Single-substitution variants of a nanobody against a Streptomyces profilin family protein

The target is a profilin family protein from Streptomyces virginiae (the sequence may be one domain of it): MVTPFETHAGTLEALAIGGVDGNLYGTSDRSSWLPSQAELRGIVTTLTKKEAEAQLVVQGERFVVVNRDDRQVVGKNSAKAILAVATAKIVLIARVDESSVKKTPQALAVLGRRASHYASNGY

The starting nanobody, numbered sequentially along the chain, is: QVQLAESGGGLVQPGGSLRLSCSASGGTSSIIFMGWYRQAPGKQRELVASINIGGSALTNYADSVKGRFTISRDNVEKRVYLEMNNLKPEDTAVYYCNAETLLYSYWGQGTQVTVSS

Predicted complex (target, then binder):
């Protein structure tokens, strides 16, 4: 029995799943989307503390935080967005190409649904 | 594609023990979590236990099984085991092996566990 997880080709450039402790559990592209332990912890800190820095660093790139709450954060630079959605135990981190077409709302919806799946299963 | 094979279910007296096993085959290098869910007649499928595949262990247990059930893994063979001790009639259900990748959830066909005197 196979339950397809909802994705949409062209909405996410890359996706990774890590733990709130900074461990990386999987990535769609080990050559281009491999957030470090420190970077994962920084994302979690931004989600959980309202005084956190107004920027994120992922793969050595800086992104200005443009939206966040205690469950999700959006960081942007001139061409790309990074989106993170956390549950109690894991964080999903995606990269989205926004150089020509705004995809952030659809990408957040995709991540939100996947995160809800994990949250309902005790992650 | 990932295929899952469960074994180890059966009929046992209350207070007894069973060990479930699940092996994964196919595209197993993409698996990040494996675990067990159960579904009793007329109820929603619920998580029993899960564990990540690779690296430091991240385990989850339903509150109703903590201290009685233990999940373990073999990352090389892509197998998980569920040791079920002190079984109770309320543990009666079909137990499904689950594997998670970034994109897909995969499920076994299920194995019946019945706890009855």
């Amino acid at each position: 029995m196979v339950t397809p997880f909802e994705t949409h080709a062209g909405t996410l450039e890359a996706l990774a799943i890590g733990g709130v402790d900074g461990n990386l559990y999987g990535t769609s592209d080990r050559s281009s989307w491999l957030p470090s332990q420190a970077e994962l912890r920084g994302i979690v800190t931004t989600l959980t503390k309202k005084e956190a820095e107004a920027q994120l660093v992922v793969q050595g790139e800086r992104f200005v935080v443009v939206n966040r709450d205690d469950r999700q954060v959006v960081g942007k630079n001139s061409a790309k967005a990074i989106l993170a959605v956390a549950t109690a135990k894991i964080v999903l981190i995606a990269r989205v190409d926004e150089s020509s077409v705004k995809k952030t709302p659809q990408a957040l919806a995709v991540l939100g649904r996947r995160a809800s799946h994990y949250a309902s299963n005790g992650y | 594609q990932v295929q899952l094979a469960e074994s180890g279910g059966g009929l046992v007296q209350p207070g007894g023990s069973l060990r479930l096993s699940c092996s994964a085959s196919g595209g197993t290098s993409s698996i990040i979590f494996m675990g067990w869910y159960r579904q009793a007649p007329g109820k929603q499928r619920e998580l029993v236990a899960s564990i990540n595949i690779g690296g430091s262990a991240l385990t989850n247990y339903a509150d109703s099984v903590k201290g009685r059930f233990t999940i373990s893994r073999d990352n090389v063979e892509k197998r998980v085991y569920l040791e079920m001790n002190n079984l109770k009639p309320e543990d009666t259900a079909v137990y499904y092996c689950n594997a998670e990748t970034l994109l897909y959830s995969y499920w076994g066909q299920g194995t019946q566990v019945t706890v009855s005197s």

Every structure here is modelled, and every change in binding is a computer's estimate from those modelled interfaces; nothing was measured.

1. The first variant carries Leu102Glu, in CDR3 of the starting nanobody, which serves as the template. It ranks far lower. In the template, Leu102 sits against the target's Leu15, Ala16, Ile17, Thr27 and Ser28. With Glu102 the model finds no placement it trusts, so the new contacts can't be read. A likely reason is that a negative charge is a poor match for a largely hydrophobic patch. The template keeps Leu102.

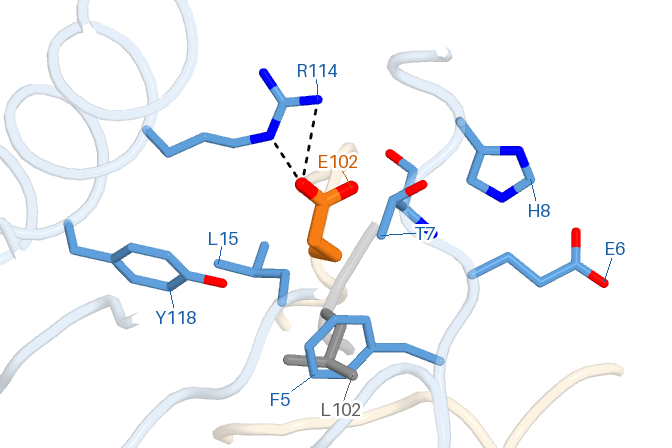
Close-up of Leu102Glu, with the old side chain in gray, the new one in orange and target residues, including Phe5, Leu15 and Arg114, in blue. Throughout, dashed lines are the polar contacts of just the one model drawn; the discussion ignores those that don't recur across predictions.

2. Next comes Tyr104Phe, also in CDR3. Predicted binding is weaker, and the template is unchanged. Tyr104 rests on the target's Pro4, whereas Phe104 rests on Val2 instead. The only chemical difference is the lost hydroxyl, so this spot may prefer a side chain with some polar character, though the contacts alone don't prove it.

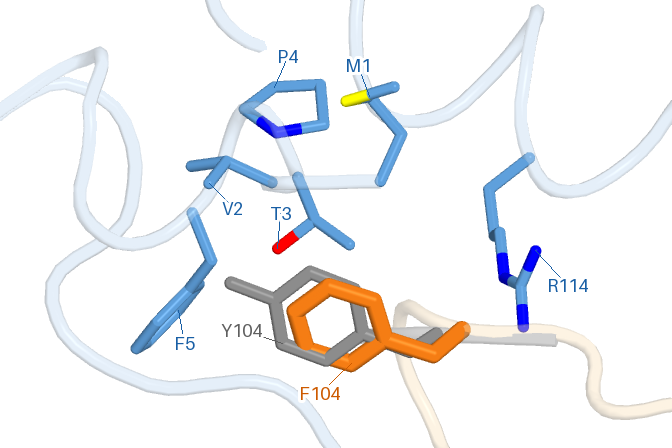
Close-up of Tyr104Phe, with the target's Val2, Thr3, Pro4 and Arg114 among the residues drawn.

3. Thr28Ser alters CDR1. The variant scores level with the template, which is retained. Neither Thr28 nor Ser28 has a steady contact with the target, and the swap is small, so little change is expected. Other contacts do shift in the model: Leu103 gains the target's Leu15 and the backbone of Tyr104 gains a hydrogen bond to Arg114, while Ser105 and Trp107 lose their backbone pairings with Thr3 and Met1.

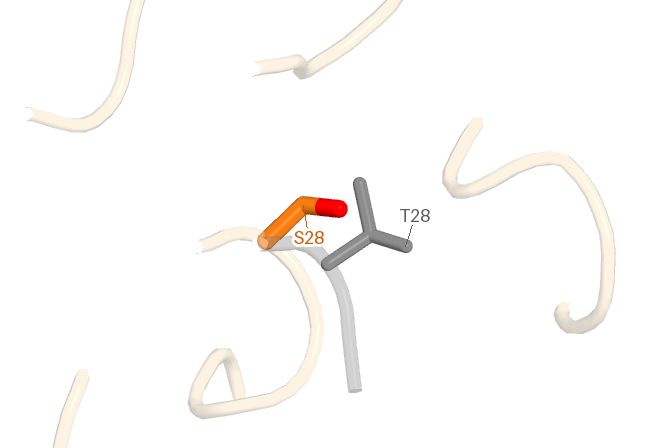
Close-up of Thr28Ser, where no target residue is close enough to be drawn.

4. With Leu103Val, in CDR3, the calculation disfavors the variant, and Leu103 stays in the template. Leu103 pairs backbone to backbone with the target's Phe5. Val103 loses that hydrogen bond and has only marginal contact with Phe5, Thr7 and Arg114. Elsewhere, Ser105 gains a hydrogen bond to His117, but Ile32 loses Tyr25 and Leu47 loses Asn121. The shorter side chain may simply fill the site less well.

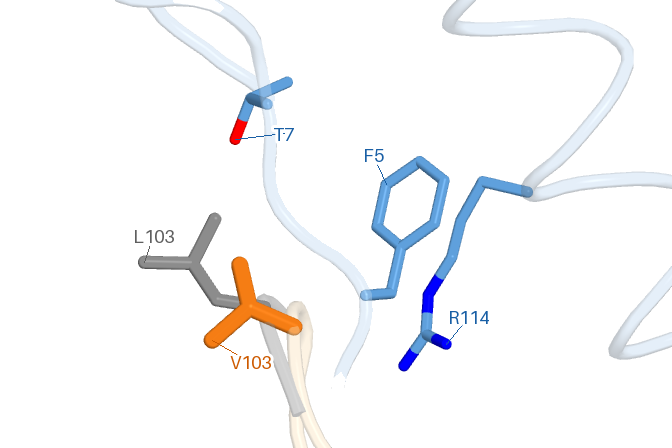
Close-up of Leu103Val, with the target's Phe5, Thr7 and Arg114.

5. Phe33Pro moves to CDR1. It is predicted to impair binding severely, and the template stands. Phe33 lies against three of the target's aromatic residues, Tyr25, Tyr118 and Tyr123. No reliable pose emerges for Pro33. Proline offers no aromatic ring to meet those tyrosines, which probably matters here.

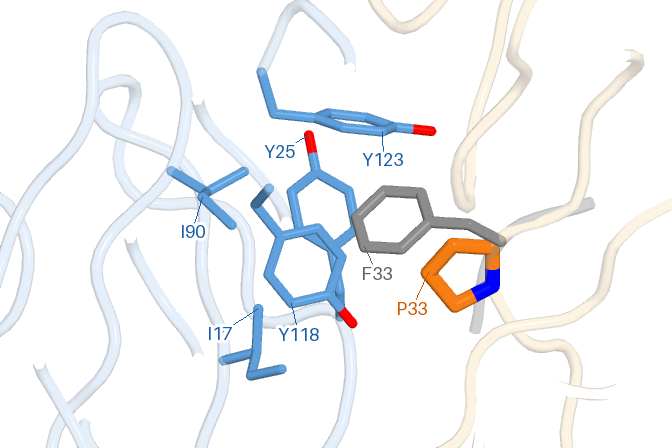
Close-up of Phe33Pro, the variant laid onto the earlier design's pose, with the target's Tyr25, Tyr118 and Tyr123 among the residues drawn.

6. Phe33Ile is tried at the same position. This variant, too, scores far below the template, which doesn't change. The contacts at stake are again Tyr25, Tyr118 and Tyr123 of the target, and the model can't place Ile33 with confidence. Isoleucine is hydrophobic but not aromatic, so greasiness alone seems not to be enough.

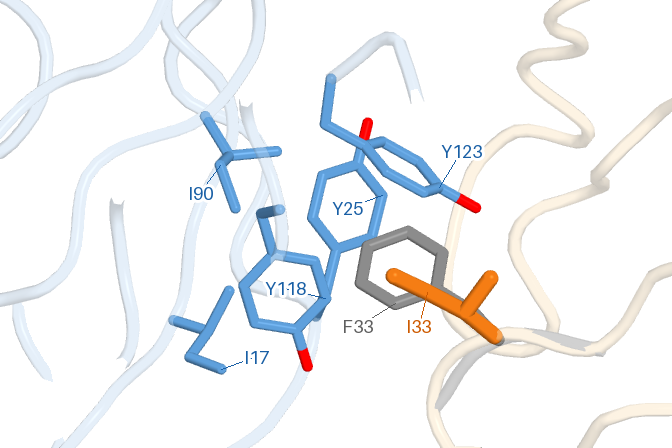
Close-up of Phe33Ile, the variant laid onto the earlier design's pose, with the target's Ile17, Tyr25, Ile90, Tyr118 and Tyr123.

7. Phe33Tyr keeps the ring and adds a hydroxyl. Predicted binding is much weaker even so, and Phe33 remains. The position of Tyr33 is too uncertain to say which of the phenylalanine's contacts survive. Since the hydroxyl is the only addition, the extra polar group is the likeliest problem.

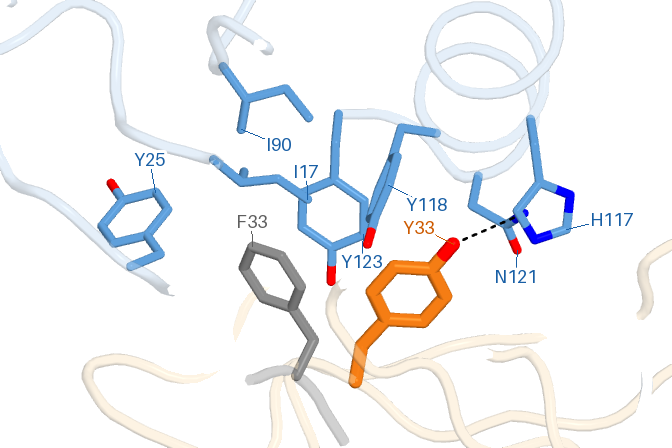
Close-up of Phe33Tyr, with the target's Tyr25, Tyr118, Asn121 and Tyr123 among the residues drawn.

8. Ser50Gly, in CDR2, removes a small polar side chain. The calculation strongly disfavors it, so the template holds. Ser50 touches the target's Tyr123 and hydrogen-bonds to it. Gly50 has no side chain with which to replace that bond, a plausible reason for the drop, although the model has no trustworthy pose for the variant.

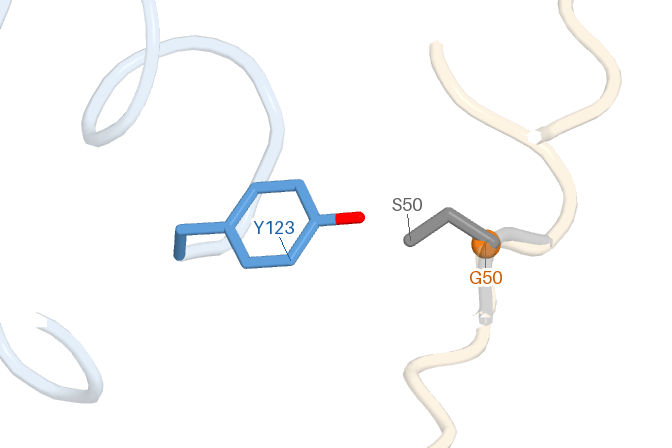
Close-up of Ser50Gly, the variant laid onto the earlier design's pose, with the target's Tyr123.

9. Leu58Phe is another CDR2 substitution. The variant ranks lower, and Leu58 is kept. Here the contact list is no help: both Leu58 and Phe58 lie against the target's Tyr25, Lys89 and Tyr123. The larger, flat ring may fit the same space less comfortably, but that is a guess from size alone.

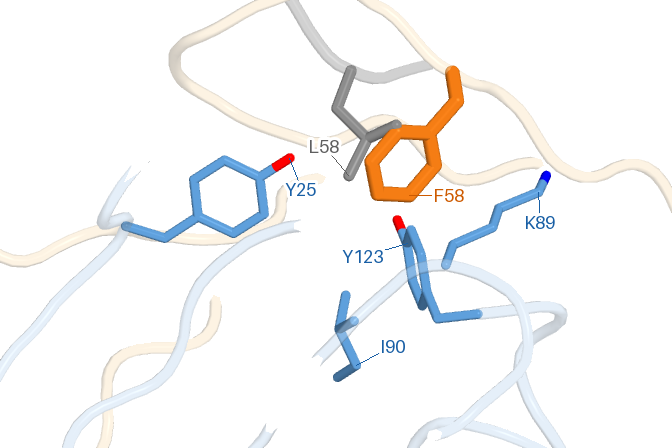
Close-up of Leu58Phe, with the target's Tyr25, Lys89, Ile90 and Tyr123.

10. Ser56Pro, again in CDR2, is predicted to improve binding, and the template now carries Pro56. Ser56 has only slight contact with the target's Asn23; Pro56 rests firmly against it. The gain plausibly comes from the proline's larger nonpolar surface.

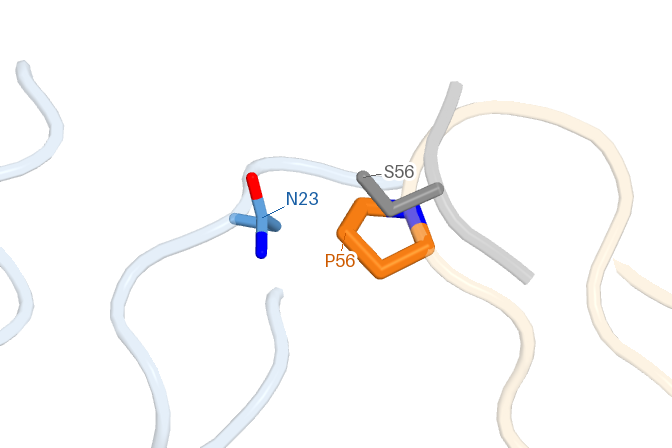
Close-up of Ser56Pro, with the target's Asn23.

11. Leu58Tyr is made on the Pro56 template. It scores far below it and is not adopted. Leu58 touches the target's Tyr25, Lys89 and Tyr123. Tyr58 keeps Tyr25 and gains a hydrogen bond to Asp21, but loses the other two, and the backbone of neighboring Thr59 loses its hydrogen bond to Lys89. One new polar contact apparently doesn't repay what the bulkier side chain gives up.

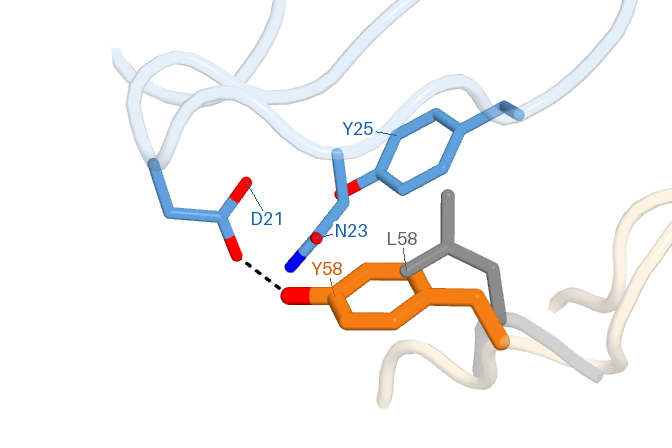
Close-up of Leu58Tyr, the old binder laid onto the new pose, with the target's Asp21, Asn23 and Tyr25.

12. Tyr104Asp returns to CDR3. The outcome is about even, so the template keeps Tyr104. The tyrosine rests on the target's Val2 and Pro4; Asp104 gives up both, while its backbone hydrogen-bonds to Arg114. Glu100 also gains a salt bridge with Arg114 and contact with His117, and Tyr37 gains Asn121. Against that, Pro56 loses Asn23, and Leu58 and Thr59 lose Lys89. These gains and losses may roughly cancel.

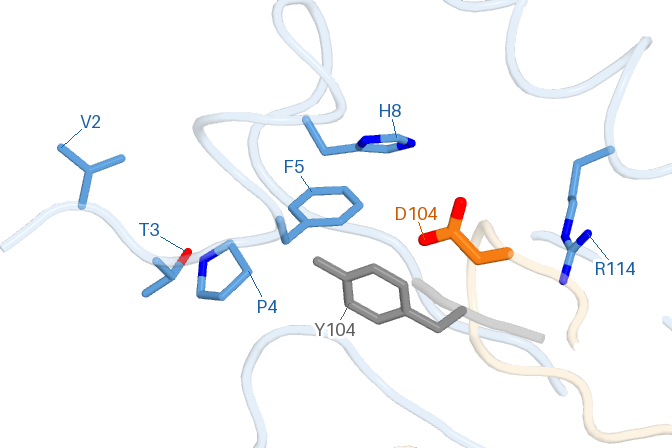
Close-up of Tyr104Asp, with the target's Val2, Pro4, His8 and Arg114 among the residues drawn.

13. Glu100Leu replaces a charged CDR3 side chain with a hydrophobic one. It is predicted to impair binding badly, and Glu100 stays. In the template, Glu100 touches the target's Phe5 and hydrogen-bonds to His117. Leu100 lies instead against Tyr118, Asn121 and Tyr123, and it can form neither a hydrogen bond nor a salt bridge through its side chain. That loss of polarity is the probable cause. Leu47, Leu58 and Asn60 also lose contacts, though the backbone of Thr101 gains a hydrogen bond to Tyr118.

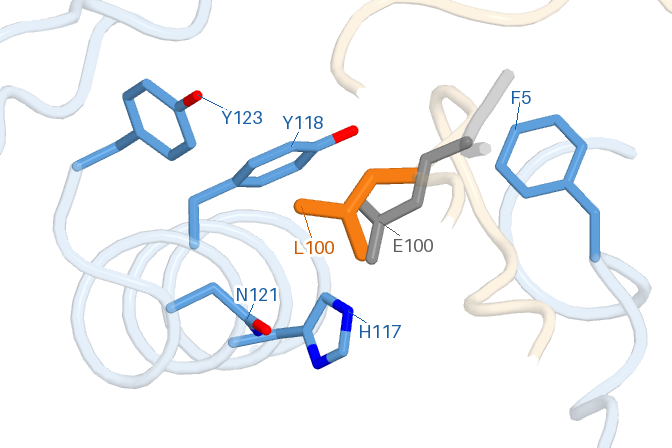
Close-up of Glu100Leu, with the target's Phe5, His117, Tyr118, Asn121 and Tyr123.

14. Phe33Ile is tested again, now beside Pro56. The variant still ranks far below the template, which is unchanged. Phe33 touches the target's Tyr118 and Tyr123 in this version, and once more Ile33 gets no dependable placement. The new proline doesn't relieve the apparent need for an aromatic ring.

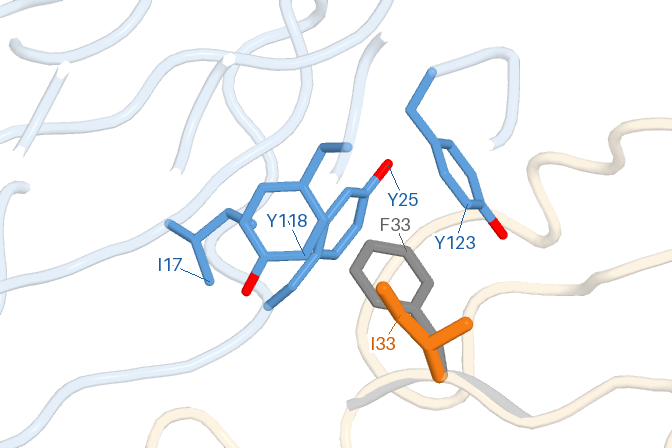
Close-up of Phe33Ile on the Pro56 template, the variant laid onto the earlier design's pose, with the target's Ile17, Tyr25, Tyr118 and Tyr123.

15. Phe33Trp puts the largest aromatic side chain at this position. Predicted binding is weaker, and Phe33 is retained. Trp33 keeps the target's Tyr118 and Tyr123 and even adds Ile90, so lost contact can't be the explanation. Its greater bulk may be hard to accommodate.

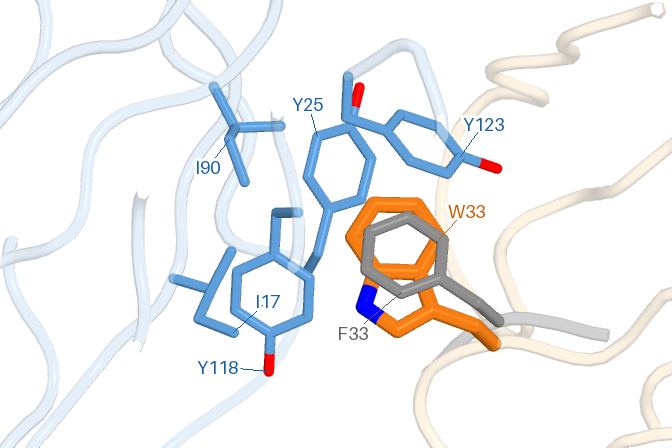
Close-up of Phe33Trp, with the target's Ile17, Tyr25, Ile90, Tyr118 and Tyr123.

16. Thr101Asp, in CDR3, is favored by the calculation, and Asp101 joins Pro56 in the template. The contacts at the site don't account for it: Thr101 only grazes the target's Phe5, and Asp101 only grazes Phe5 and Tyr118. Nearby, Phe33 gains Ile90 and Glu100 gains His117, which may contribute, but why the substitution would cause those shifts is unclear.

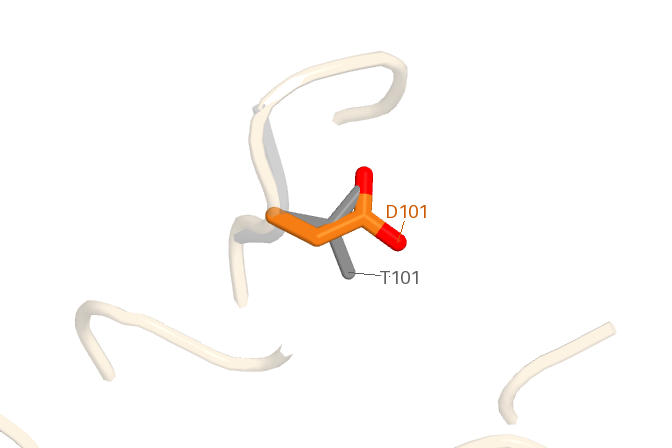
Close-up of Thr101Asp, where no target residue is close enough to be drawn.

17. Leu58Phe is repeated on the template with Pro56 and Asp101. It scores below that template, which stays as it is. Leu58 sits well against the target's Tyr25, Lys89 and Tyr123, while Phe58 meets the same three only weakly. Ile32 also loses Gly26. As before, the larger ring seems to suit this space less well than leucine.

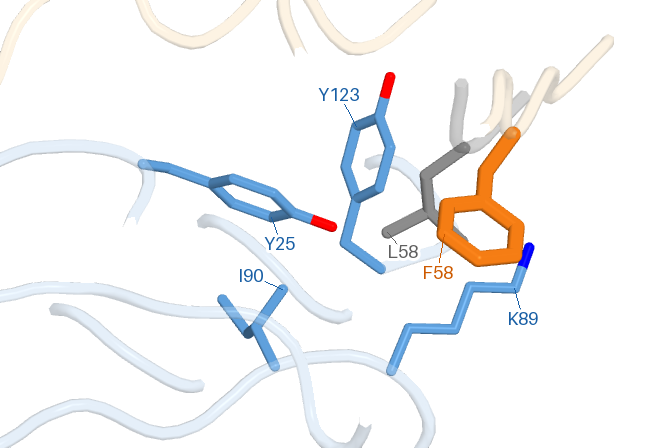
Close-up of Leu58Phe on the Pro56/Asp101 template, with the target's Tyr25, Lys89, Ile90 and Tyr123.

18. Asn52Phe exchanges a polar CDR2 side chain for an aromatic one. Predicted binding is stronger, and Phe52 is carried forward with Pro56 and Asp101. Asn52 touches the target's Tyr25, and its backbone hydrogen-bonds to Tyr123. Phe52 keeps Tyr25 and reaches Ile90, Tyr118 and Tyr123 as well. A large hydrophobic ring is a natural match for such neighbors. The backbones of Ser50 and Pro56 gain hydrogen bonds to Tyr123 and Tyr25, while Phe33 loses Ile90 and Thr59 loses its bond to Lys89.

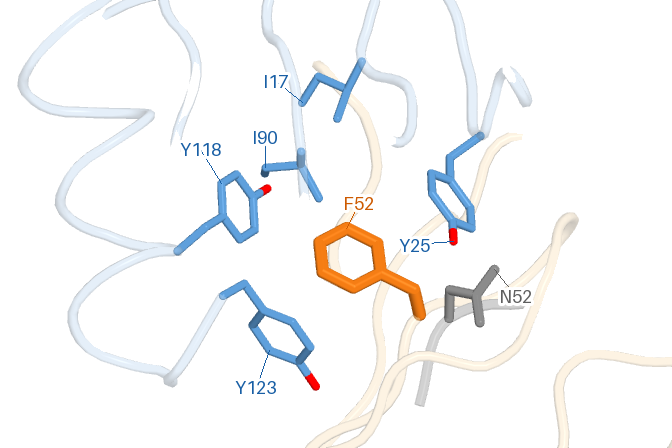
Close-up of Asn52Phe, with the target's Ile17, Tyr25, Ile90, Tyr118 and Tyr123.

19. Gly55Asp, the last variant, adds a negative charge in CDR2. It ranks about level with the template and is not adopted. Gly55 only skims the target's Tyr25, and Asp55 only skims Asn23. Neighboring Pro56 gains a backbone hydrogen bond to Asn23 but loses its other contact there and its contacts with Tyr25. With so little direct contact either way, a neutral result is unsurprising.

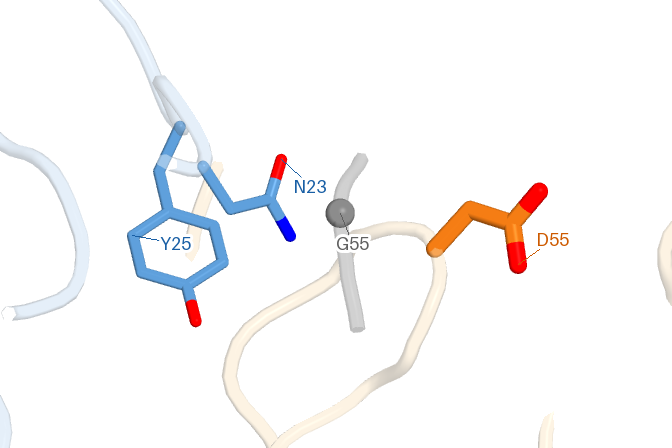
Close-up of Gly55Asp, with the target's Asn23 and Tyr25.

The best design overall is therefore the template from variant 18, Asn52Phe/Ser56Pro/Thr101Asp, which ranks far above the starting nanobody: QVQLAESGGGLVQPGGSLRLSCSASGGTSSIIFMGWYRQAPGKQRELVASIFIGGPALTNYADSVKGRFTISRDNVEKRVYLEMNNLKPEDTAVYYCNAEDLLYSYWGQGTQVTVSS

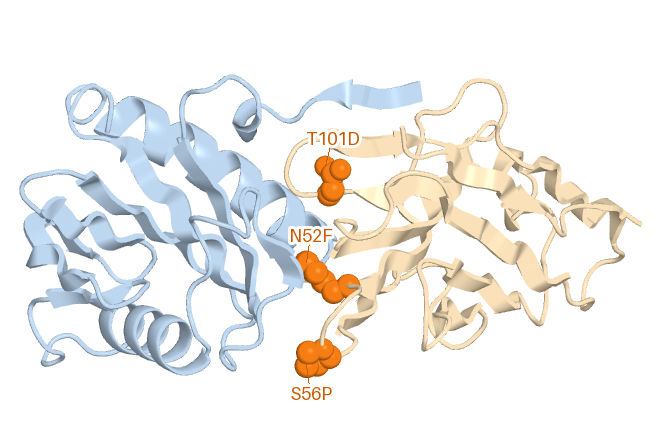
The whole final complex, with the target in pale blue, the binder in pale orange and the side chains that differ from the start as orange spheres.

What does this target want from a binder? The predictions favor an aromatic, hydrophobic center facing the target's Tyr25, Ile90, Tyr118 and Tyr123. Position 33 calls for phenylalanine specifically: proline, isoleucine, tyrosine and tryptophan all score below it. Phenylalanine at 52 adds to this center, though no other aromatic was tried there. Position 58 favors leucine over phenylalanine or tyrosine, so more bulk is not always better.

Around that center, polar groups matter. Ser50 is worth keeping for its hydrogen bond to Tyr123, and Glu100 for its polar contact with His117. Proline at 56 is favored beside Asn23. Aspartate at 101 is also favored, but for reasons the contacts leave open.

Along CDR3, position 102 favors leucine against Leu15 and Ile17, and a negative charge there is best avoided. Leucine at 103 is preferred to valine. Position 104 is less clear: tyrosine outscores phenylalanine, yet aspartate does about as well as tyrosine. Positions 28 and 55 look tolerant of the single changes tried. Tyr37, Asn60, Ser105 and Trp107 also contact the target in the final model, but none was varied, so their importance remains untested.